The binder covers a largely helical patch of YtxJ, a bacillithiol system redox-active protein from unclassified Ignavibacteria. The patch mixes hydrophobic side chains with lysines, glutamates and a loop histidine, and the 64-residue minibinder lays its first two helices against it. All structures and outcomes here are computed, not measured.

The target sequence: MKELQKLKTLDEYNTFLNNQANHSDILLLKISSRCTISFVVQKIFELWFKGVDQETKLRCGIVDVVSAREISNQIAKDFSLKHESPQAIWLTKEKTVKWSESHHRITAEALQSCLTSR

The starting binder: SSRKAEIRFQIRMLVKEYKKLRRRNPKAAKAIRDEIKEALEEVKRFYGLPEDVDEAIKALYDDD

Predicted structure:
């Protein structure tokens, strides 16, 4: 089943990341409440996500890097990625980075490609 | 200037994605439409682009 959760604490992030119940891919979306373009990227994501089949094994987590800076720092450490916002990070079921992009390059087409590719 | 071009592109993509959802699931599209309008109004406040934003908002409601 597809899932979407807003992650507000480091404990929520760690629990979310370590949940193996569905053997699902994980998409982390970092947004900034100080950056108007992040709102547009988030709405593009939400529109795309609403169109994803309900039974898709995909778990999505949204992080506001302003109010949850500690999660943003932990993501950069966990996956050896430079911090950017907005930033999308697609993890395989094995928690390896399949795809990551930032800013305007986070598009519905790119997300759909991650969903359908290996 | 190139920042505004990127924002115009994103506005167009947002409207495109909204219309895709509306075609598949009009009820779900209607449920999020006001949130999308609010995000576009915020873009107008922060970046300007009133013509692009106003056109995008109009497109969200063009089949009501």
């Amino acid at each position: 089943m597809k899932e979407l959760q807003k992650l507000k604490t480091l404990d929520e992030y760690n629990t979310f990341l370590n949940n193996q119940a569905n053997h699902s891919d994980i998409l982390l979306l970092k947004i900034s409440s100080r950056c108007t373009i992040s709102f547009v990227v988030q709405k593009i994501f939400e529109l795309w996500f609403k169109g994803v089949d309900q039974e898709t094994k995909l778990r999505c987590g949204i992080v506001d890097v302003v109010s949850a800076r500690e999660i943003s720092n932990q993501i950069a450490k966990d996956f050896s990625l430079k911090h950017e916002s907005p930033q999308a990070i697609w993890l395989t079921k094995e928690k390896t980075v399949k795809w990551s992009e930032s800013h305007h390059r986070i598009t519905a087409e790119a997300l759909q490609s991650c969903l359908t590719s290996r | 200037s190139s920042r505004k071009a990127e924002i115009r592109f994103q506005i167009r993509m947002l409207v495109k994605e909204y219309k895709k959802l509306r075609r598949r699931n009009p009820k779900a599209a209607k449920a999020i439409r006001d949130e999308i309008k609010e995000a576009l109004e915020e873009v107008k406040r922060f970046y300007g682009l009133p013509e692009d934003v106003d056109e995008a908002i109009k497109a969200l409601y063009d089949d009501d």

The first variant is Ile7Phe/Arg24Glu/Glu35Thr. Binder Ile7 grazes target Ile37, Arg24 hydrogen-bonds to the backbone of target Gly51, and Glu35 forms a salt bridge with target Lys43. Together, the mutations sharply reduce predicted affinity. No reliable pose emerges, perhaps because two polar anchors go at once.

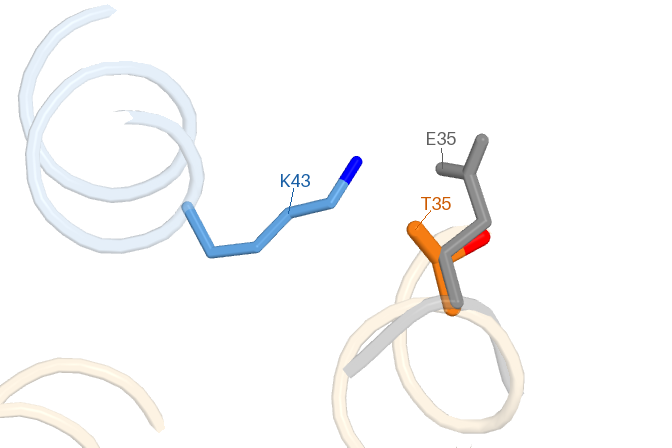
Glu35Thr beside target Lys43, laid onto the earlier pose, with the old side chain gray, the new one orange and target residues blue. Throughout, dashed lines are the polar contacts of just the one model drawn; a bond that most other predictions lack is treated as absent in the text.

Next comes Ile7Ala/Gln10Phe/Glu17Gln. Binder Gln10 lies against target Ile37 and His104, hydrogen-bonding to the latter's backbone, while Glu17 touches target Leu47 and Ala108. This binder is predicted to bind more weakly than the start. Phe10 adds target Val40 and Ile44, Gln17 keeps the same packing, and Ala7 has no lasting contact. The extra aromatic surface may not make up for the lost hydrogen bond and the smaller residue at 7.

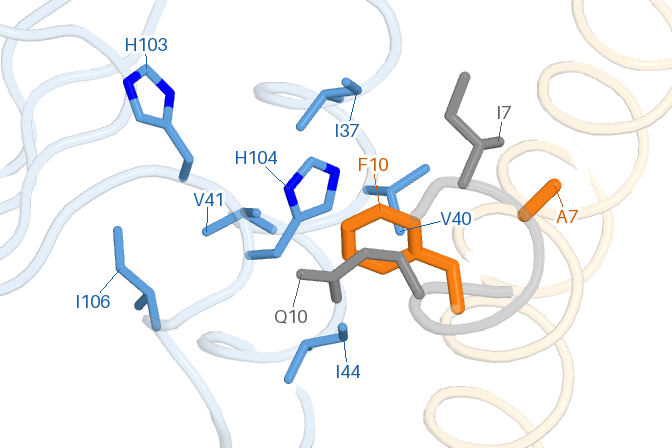
Gln10Phe and Ile7Ala among target Ile37, Val40, Ile44 and His104.

Ile32Met changes a second-helix residue that rests on target Lys50. Relative to the start, it seems to strongly favor complex formation in the model, and it becomes the best design so far. Met32 packs against target Glu46 and Leu47. Longer and more flexible than isoleucine, it probably reaches surface that the branched side chain cannot.

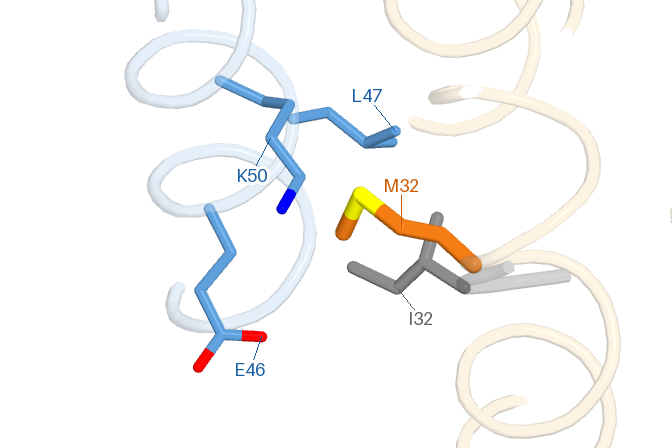
Ile32Met with target Glu46, Leu47 and Lys50.

Phe46Tyr adds a hydroxyl to a binder ring that leans on target Thr36. With it, the binder is expected to bind about equally well, so Phe46 stays. Tyrosine only brushes Thr36, suggesting that little depends on this contact.

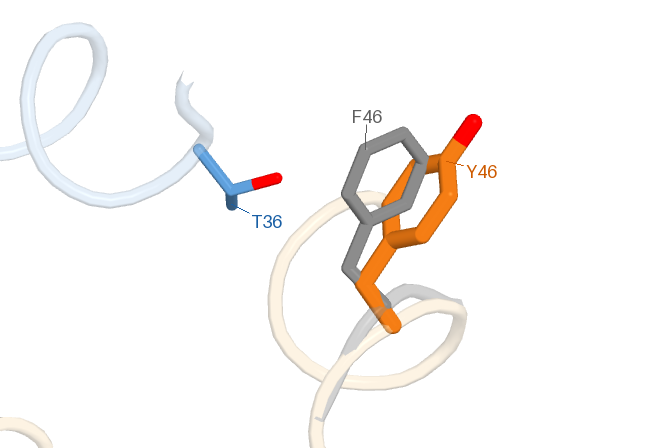
Phe46Tyr next to target Thr36.

In Tyr18Ile/Arg24Tyr/Tyr47His, the binder's two tyrosines start out against target Leu47 and Thr36, respectively. Arg24 holds the backbone of target Gly51 and now also pairs with target Asp53. Predicted affinity declines steeply, and the model finds no convincing pose. Losing the arginine's charge or the tyrosines' packing could each contribute.

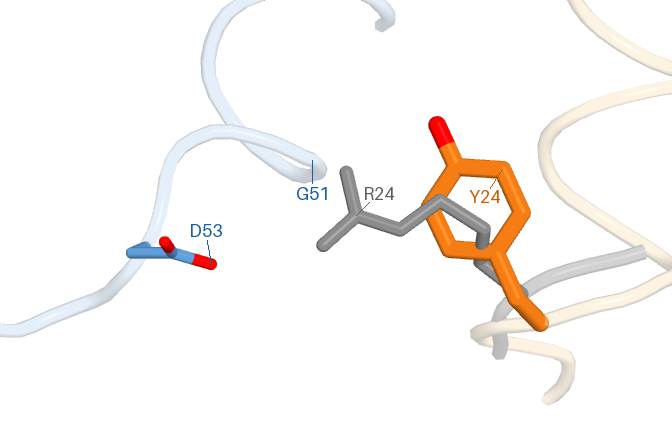
Arg24Tyr near target Gly51 and Asp53, laid onto the earlier pose.

Glu6Arg/Met32Ile/Glu35Asp alters the binder's hydrogen bond to target His104, its packing on target Glu46 and Leu47, and its salt bridge to target Lys43. The combination greatly lowers computed affinity, leaving no dependable pose. Undoing Met32 probably costs something, and aspartate may be too short to serve Lys43 as glutamate does.

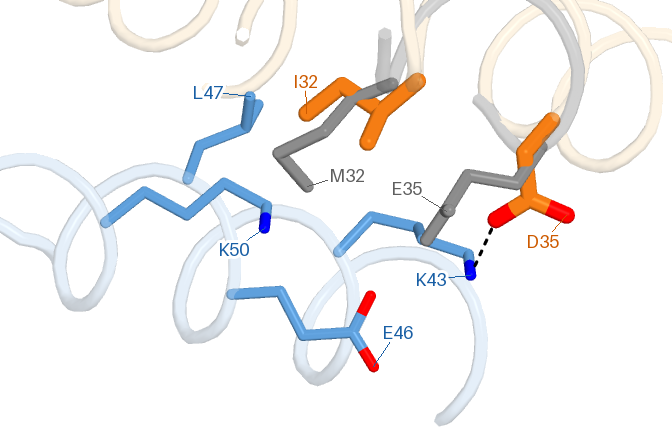
Met32Ile and Glu35Asp facing target Lys43, Glu46, Leu47 and Lys50.

Glu6Thr/Glu17Ala/Glu35Lys replaces three binder glutamates, which contact target His104, Leu47 and Ala108, and Lys43, in that order. Binding is predicted to be far weaker than for the best design so far. The pose shifts, and none of the new residues holds a steady contact. Lys35 is a natural suspect, since it would put a positive charge beside target Lys43.

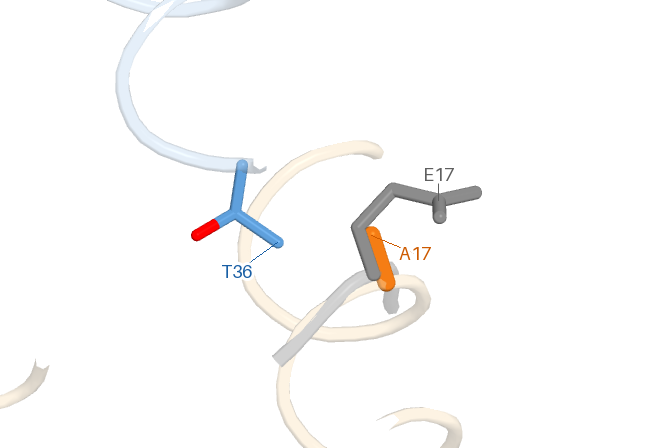
Glu17Ala and target Thr36, with the old binder laid onto the new pose.

Glu6Arg/Glu35Lys/Tyr47Phe changes the binder's partners for target His104, Lys43 and Thr36. In the model, it seems to strongly disfavor the complex. There is no trustworthy pose to inspect, but every variant that replaces Glu35 has fared badly, always alongside other mutations.

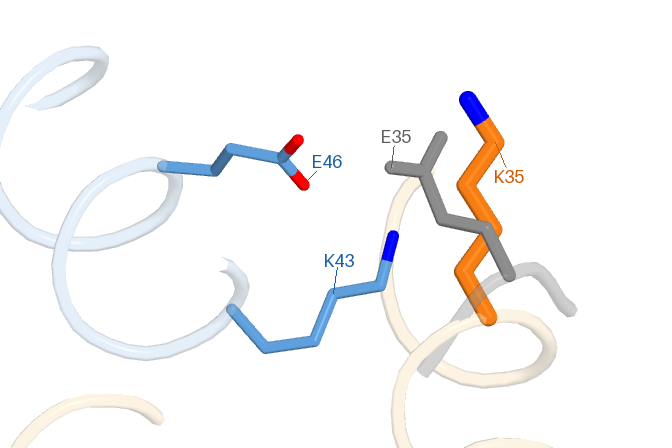
Glu35Lys with target Lys43 and Glu46.

Now consider Ile7Met/Glu42Arg/Tyr47Met. Binder Ile7 just reaches target Ile37, Glu42 has no steady partner, and Tyr47 sits on target Thr36. This variant is expected to bind better, and all three mutations join Met32 in the best design so far. Met7 spreads across target Thr36, Ile37 and Val40, Arg42 lies against target Phe39, and Met47 keeps the Thr36 contact. Binder Phe9 also picks up target Thr107. Long, flexible side chains plausibly cover this end of the patch more fully, though the credit cannot be divided.

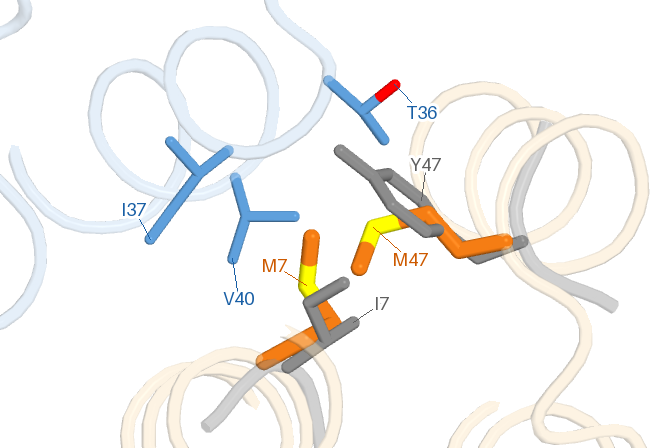
Ile7Met and Tyr47Met around target Thr36, Ile37 and Val40.

Phe9Leu/Glu17Leu/Leu21Ala runs along the binder's first helix, where Phe9 touches target His104 and Thr107, Glu17 touches Leu47 and Ala108, and Leu21 touches Lys50. Predicted affinity declines. Leu17 adds target Ile44, but Leu9 loses its hold and Ala21 merely skims target Leu47. Shrinking the two outer residues may cost more than the middle one gains.

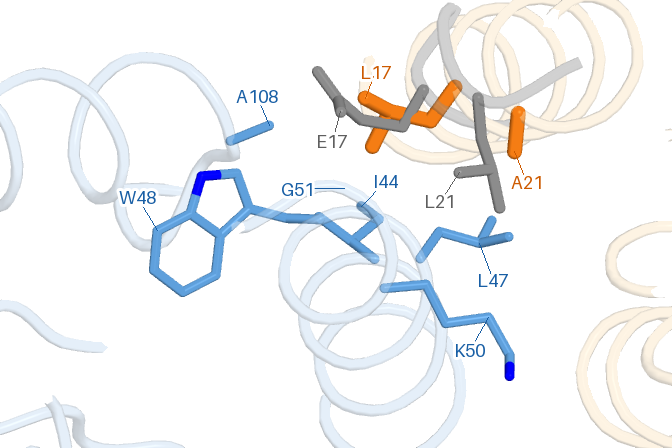
Glu17Leu and Leu21Ala near target Ile44, Leu47, Lys50 and Ala108.

In Glu6Asp/Gln10Lys/Ile36Phe, binder Glu6 and Gln10 both meet target His104, Gln10 also touches target Ile37 and Ile44, and binder Ile36 rests on target Leu47. The set reduces predicted affinity by a wide margin. Asp6 makes only glancing contact, yet Lys10 hydrogen-bonds to the backbones of target His104 and Ile106, and Phe36 reaches target Lys43. The contacts do not readily explain so large a drop, though burying a charge among hydrophobic residues could be costly.

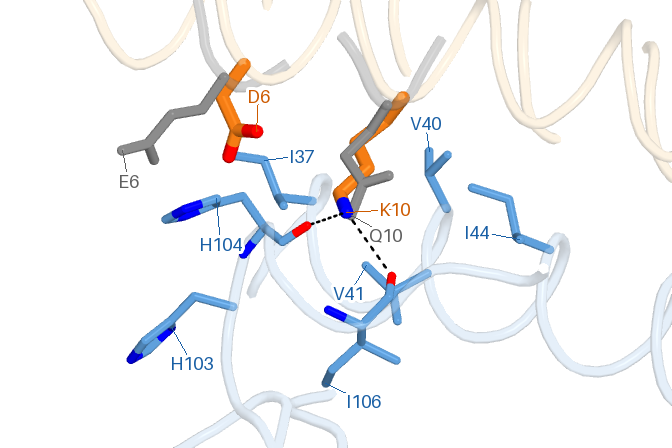
Gln10Lys and Glu6Asp with target Ile37, Val41, Ile44, His104 and Ile106.

Glu6Thr, on its own, shortens a binder side chain lying against target His104. It is predicted to bind about as strongly as the best design so far and is not kept. Thr6 still touches His104, although binder Phe9 loses its contacts. The glutamate's charge appears dispensable.

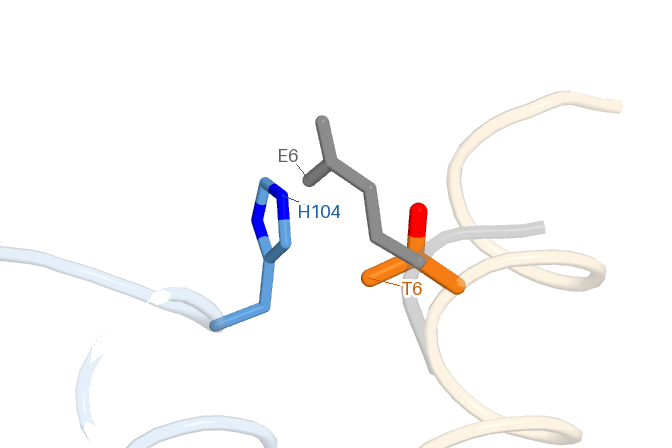
Glu6Thr beside target His104.

Met13Tyr enlarges a binder residue that hardly reaches target Ile44. It seems to leave modelled complex formation essentially unaffected, so Met13 remains. Tyr13 packs against target Ile44, Thr107 and Glu109 and hydrogen-bonds to Glu109 and the Ala108 backbone. Meanwhile, binder Phe9 loses its contacts and Gln10 its hydrogen bond, which may cancel the gain.

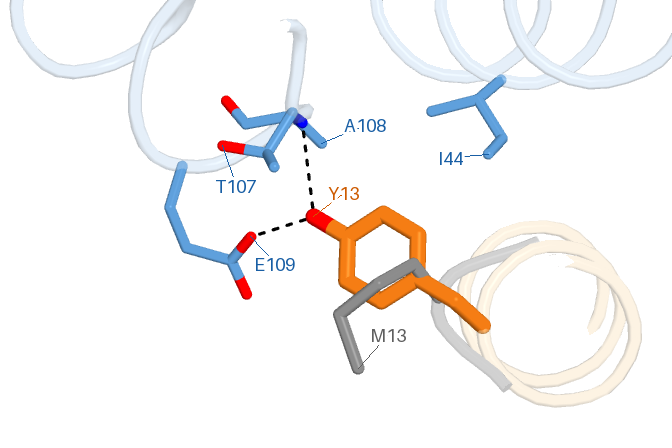
Met13Tyr with target Ile44, Thr107, Ala108 and Glu109.

Gln10Leu/Met13Gln/Glu17Ala changes three successive turns of the binder helix. Gln10 contacts target Ile37, Ile44 and His104, Met13 brushes Ile44, and Glu17 meets Leu47 and Ala108. The binder is expected to bind better, and this becomes the best design so far. Leu10 packs against target Ile37, Val41 and His104, Gln13 touches Thr107, and Ala17 keeps Leu47. Leucine may suit this hydrophobic spot better than polar glutamine, bulky phenylalanine or charged lysine, so the backbone hydrogen bond appears optional. Ala17 also removes an acid from the neighborhood of target Glu109. None of the three is tested alone.

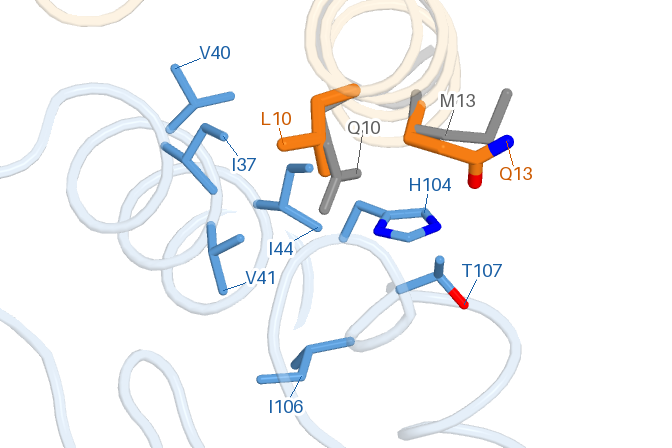
Gln10Leu and Met13Gln with target Ile37, Val41, Ile44, His104 and Thr107.

Glu6Trp/Ile36Leu/Arg42Ser changes binder residues touching target His104, Lys43 and Leu47, and Phe39, in that order. Predicted affinity holds roughly steady, and the variant is set aside. Trp6 adds target Ile37 and His103, Leu36 keeps the same partners, and Ser42 only grazes Phe39. Gains and losses may balance.

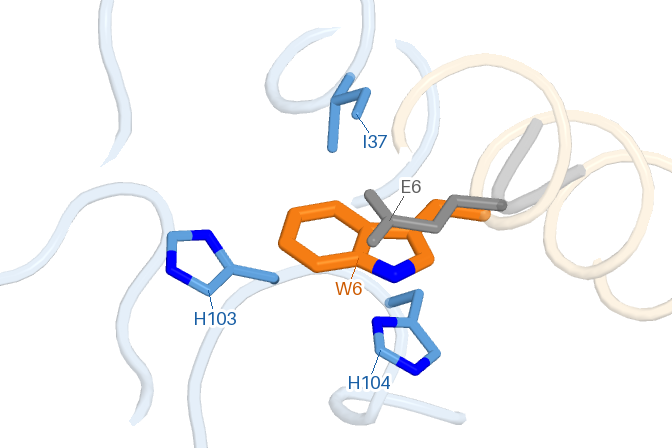
Glu6Trp with target Ile37, His103 and His104.

In Glu6Ile/Met47Phe/Glu55Ser, binder Glu6 touches target His104, Met47 touches target Thr36, and Glu55, on the third helix, has no stable contact. The combination is about neutral for predicted affinity and is not carried forward. Ile6 and Phe47 keep the same partners and Ser55 finds none, so these positions appear tolerant.

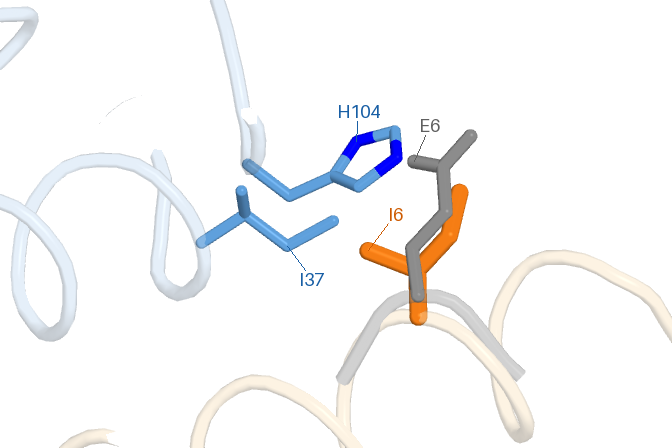
Glu6Ile near target Ile37 and His104.

The best design overall carries Ile7Met/Gln10Leu/Met13Gln/Glu17Ala/Ile32Met/Glu42Arg/Tyr47Met. It has a confidently modelled interface and is predicted to bind far better than the start.

Its sequence: SSRKAEMRFLIRQLVKAYKKLRRRNPKAAKAMRDEIKEALERVKRFMGLPEDVDEAIKALYDDD

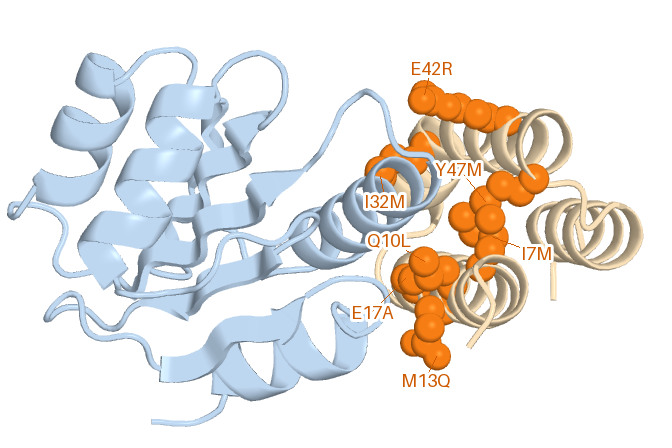
The final complex, with the target pale blue, the binder pale orange and the side chains that differ from the start as orange spheres.

For this target, the predictions favor flexible hydrophobic side chains along the helical patch. The clearest case is methionine at binder position 32, against target Glu46, Leu47 and Lys50. With evidence only from combined mutations, they also favor Met7 and Leu10 around target Ile37, Arg42 over target Phe39, and polar Gln13 and small Ala17 along the first helix. Binder Leu14, Tyr18 and Ile36 complete the packing over target Lys43, Ile44 and Leu47.

The predictions also favor keeping binder Glu35 opposite target Lys43 and binder Arg24 by the target Gly51 backbone, though neither is changed alone. Binder positions 6, 46 and 47 allow some variety. Mutations to avoid, judging from the variants that contain them, are a positive charge at binder position 6, 10 or 35, and shrinking Phe9 and Leu21 together. Extra contacts alone do not ensure better predicted binding, especially when neighboring residues lose theirs.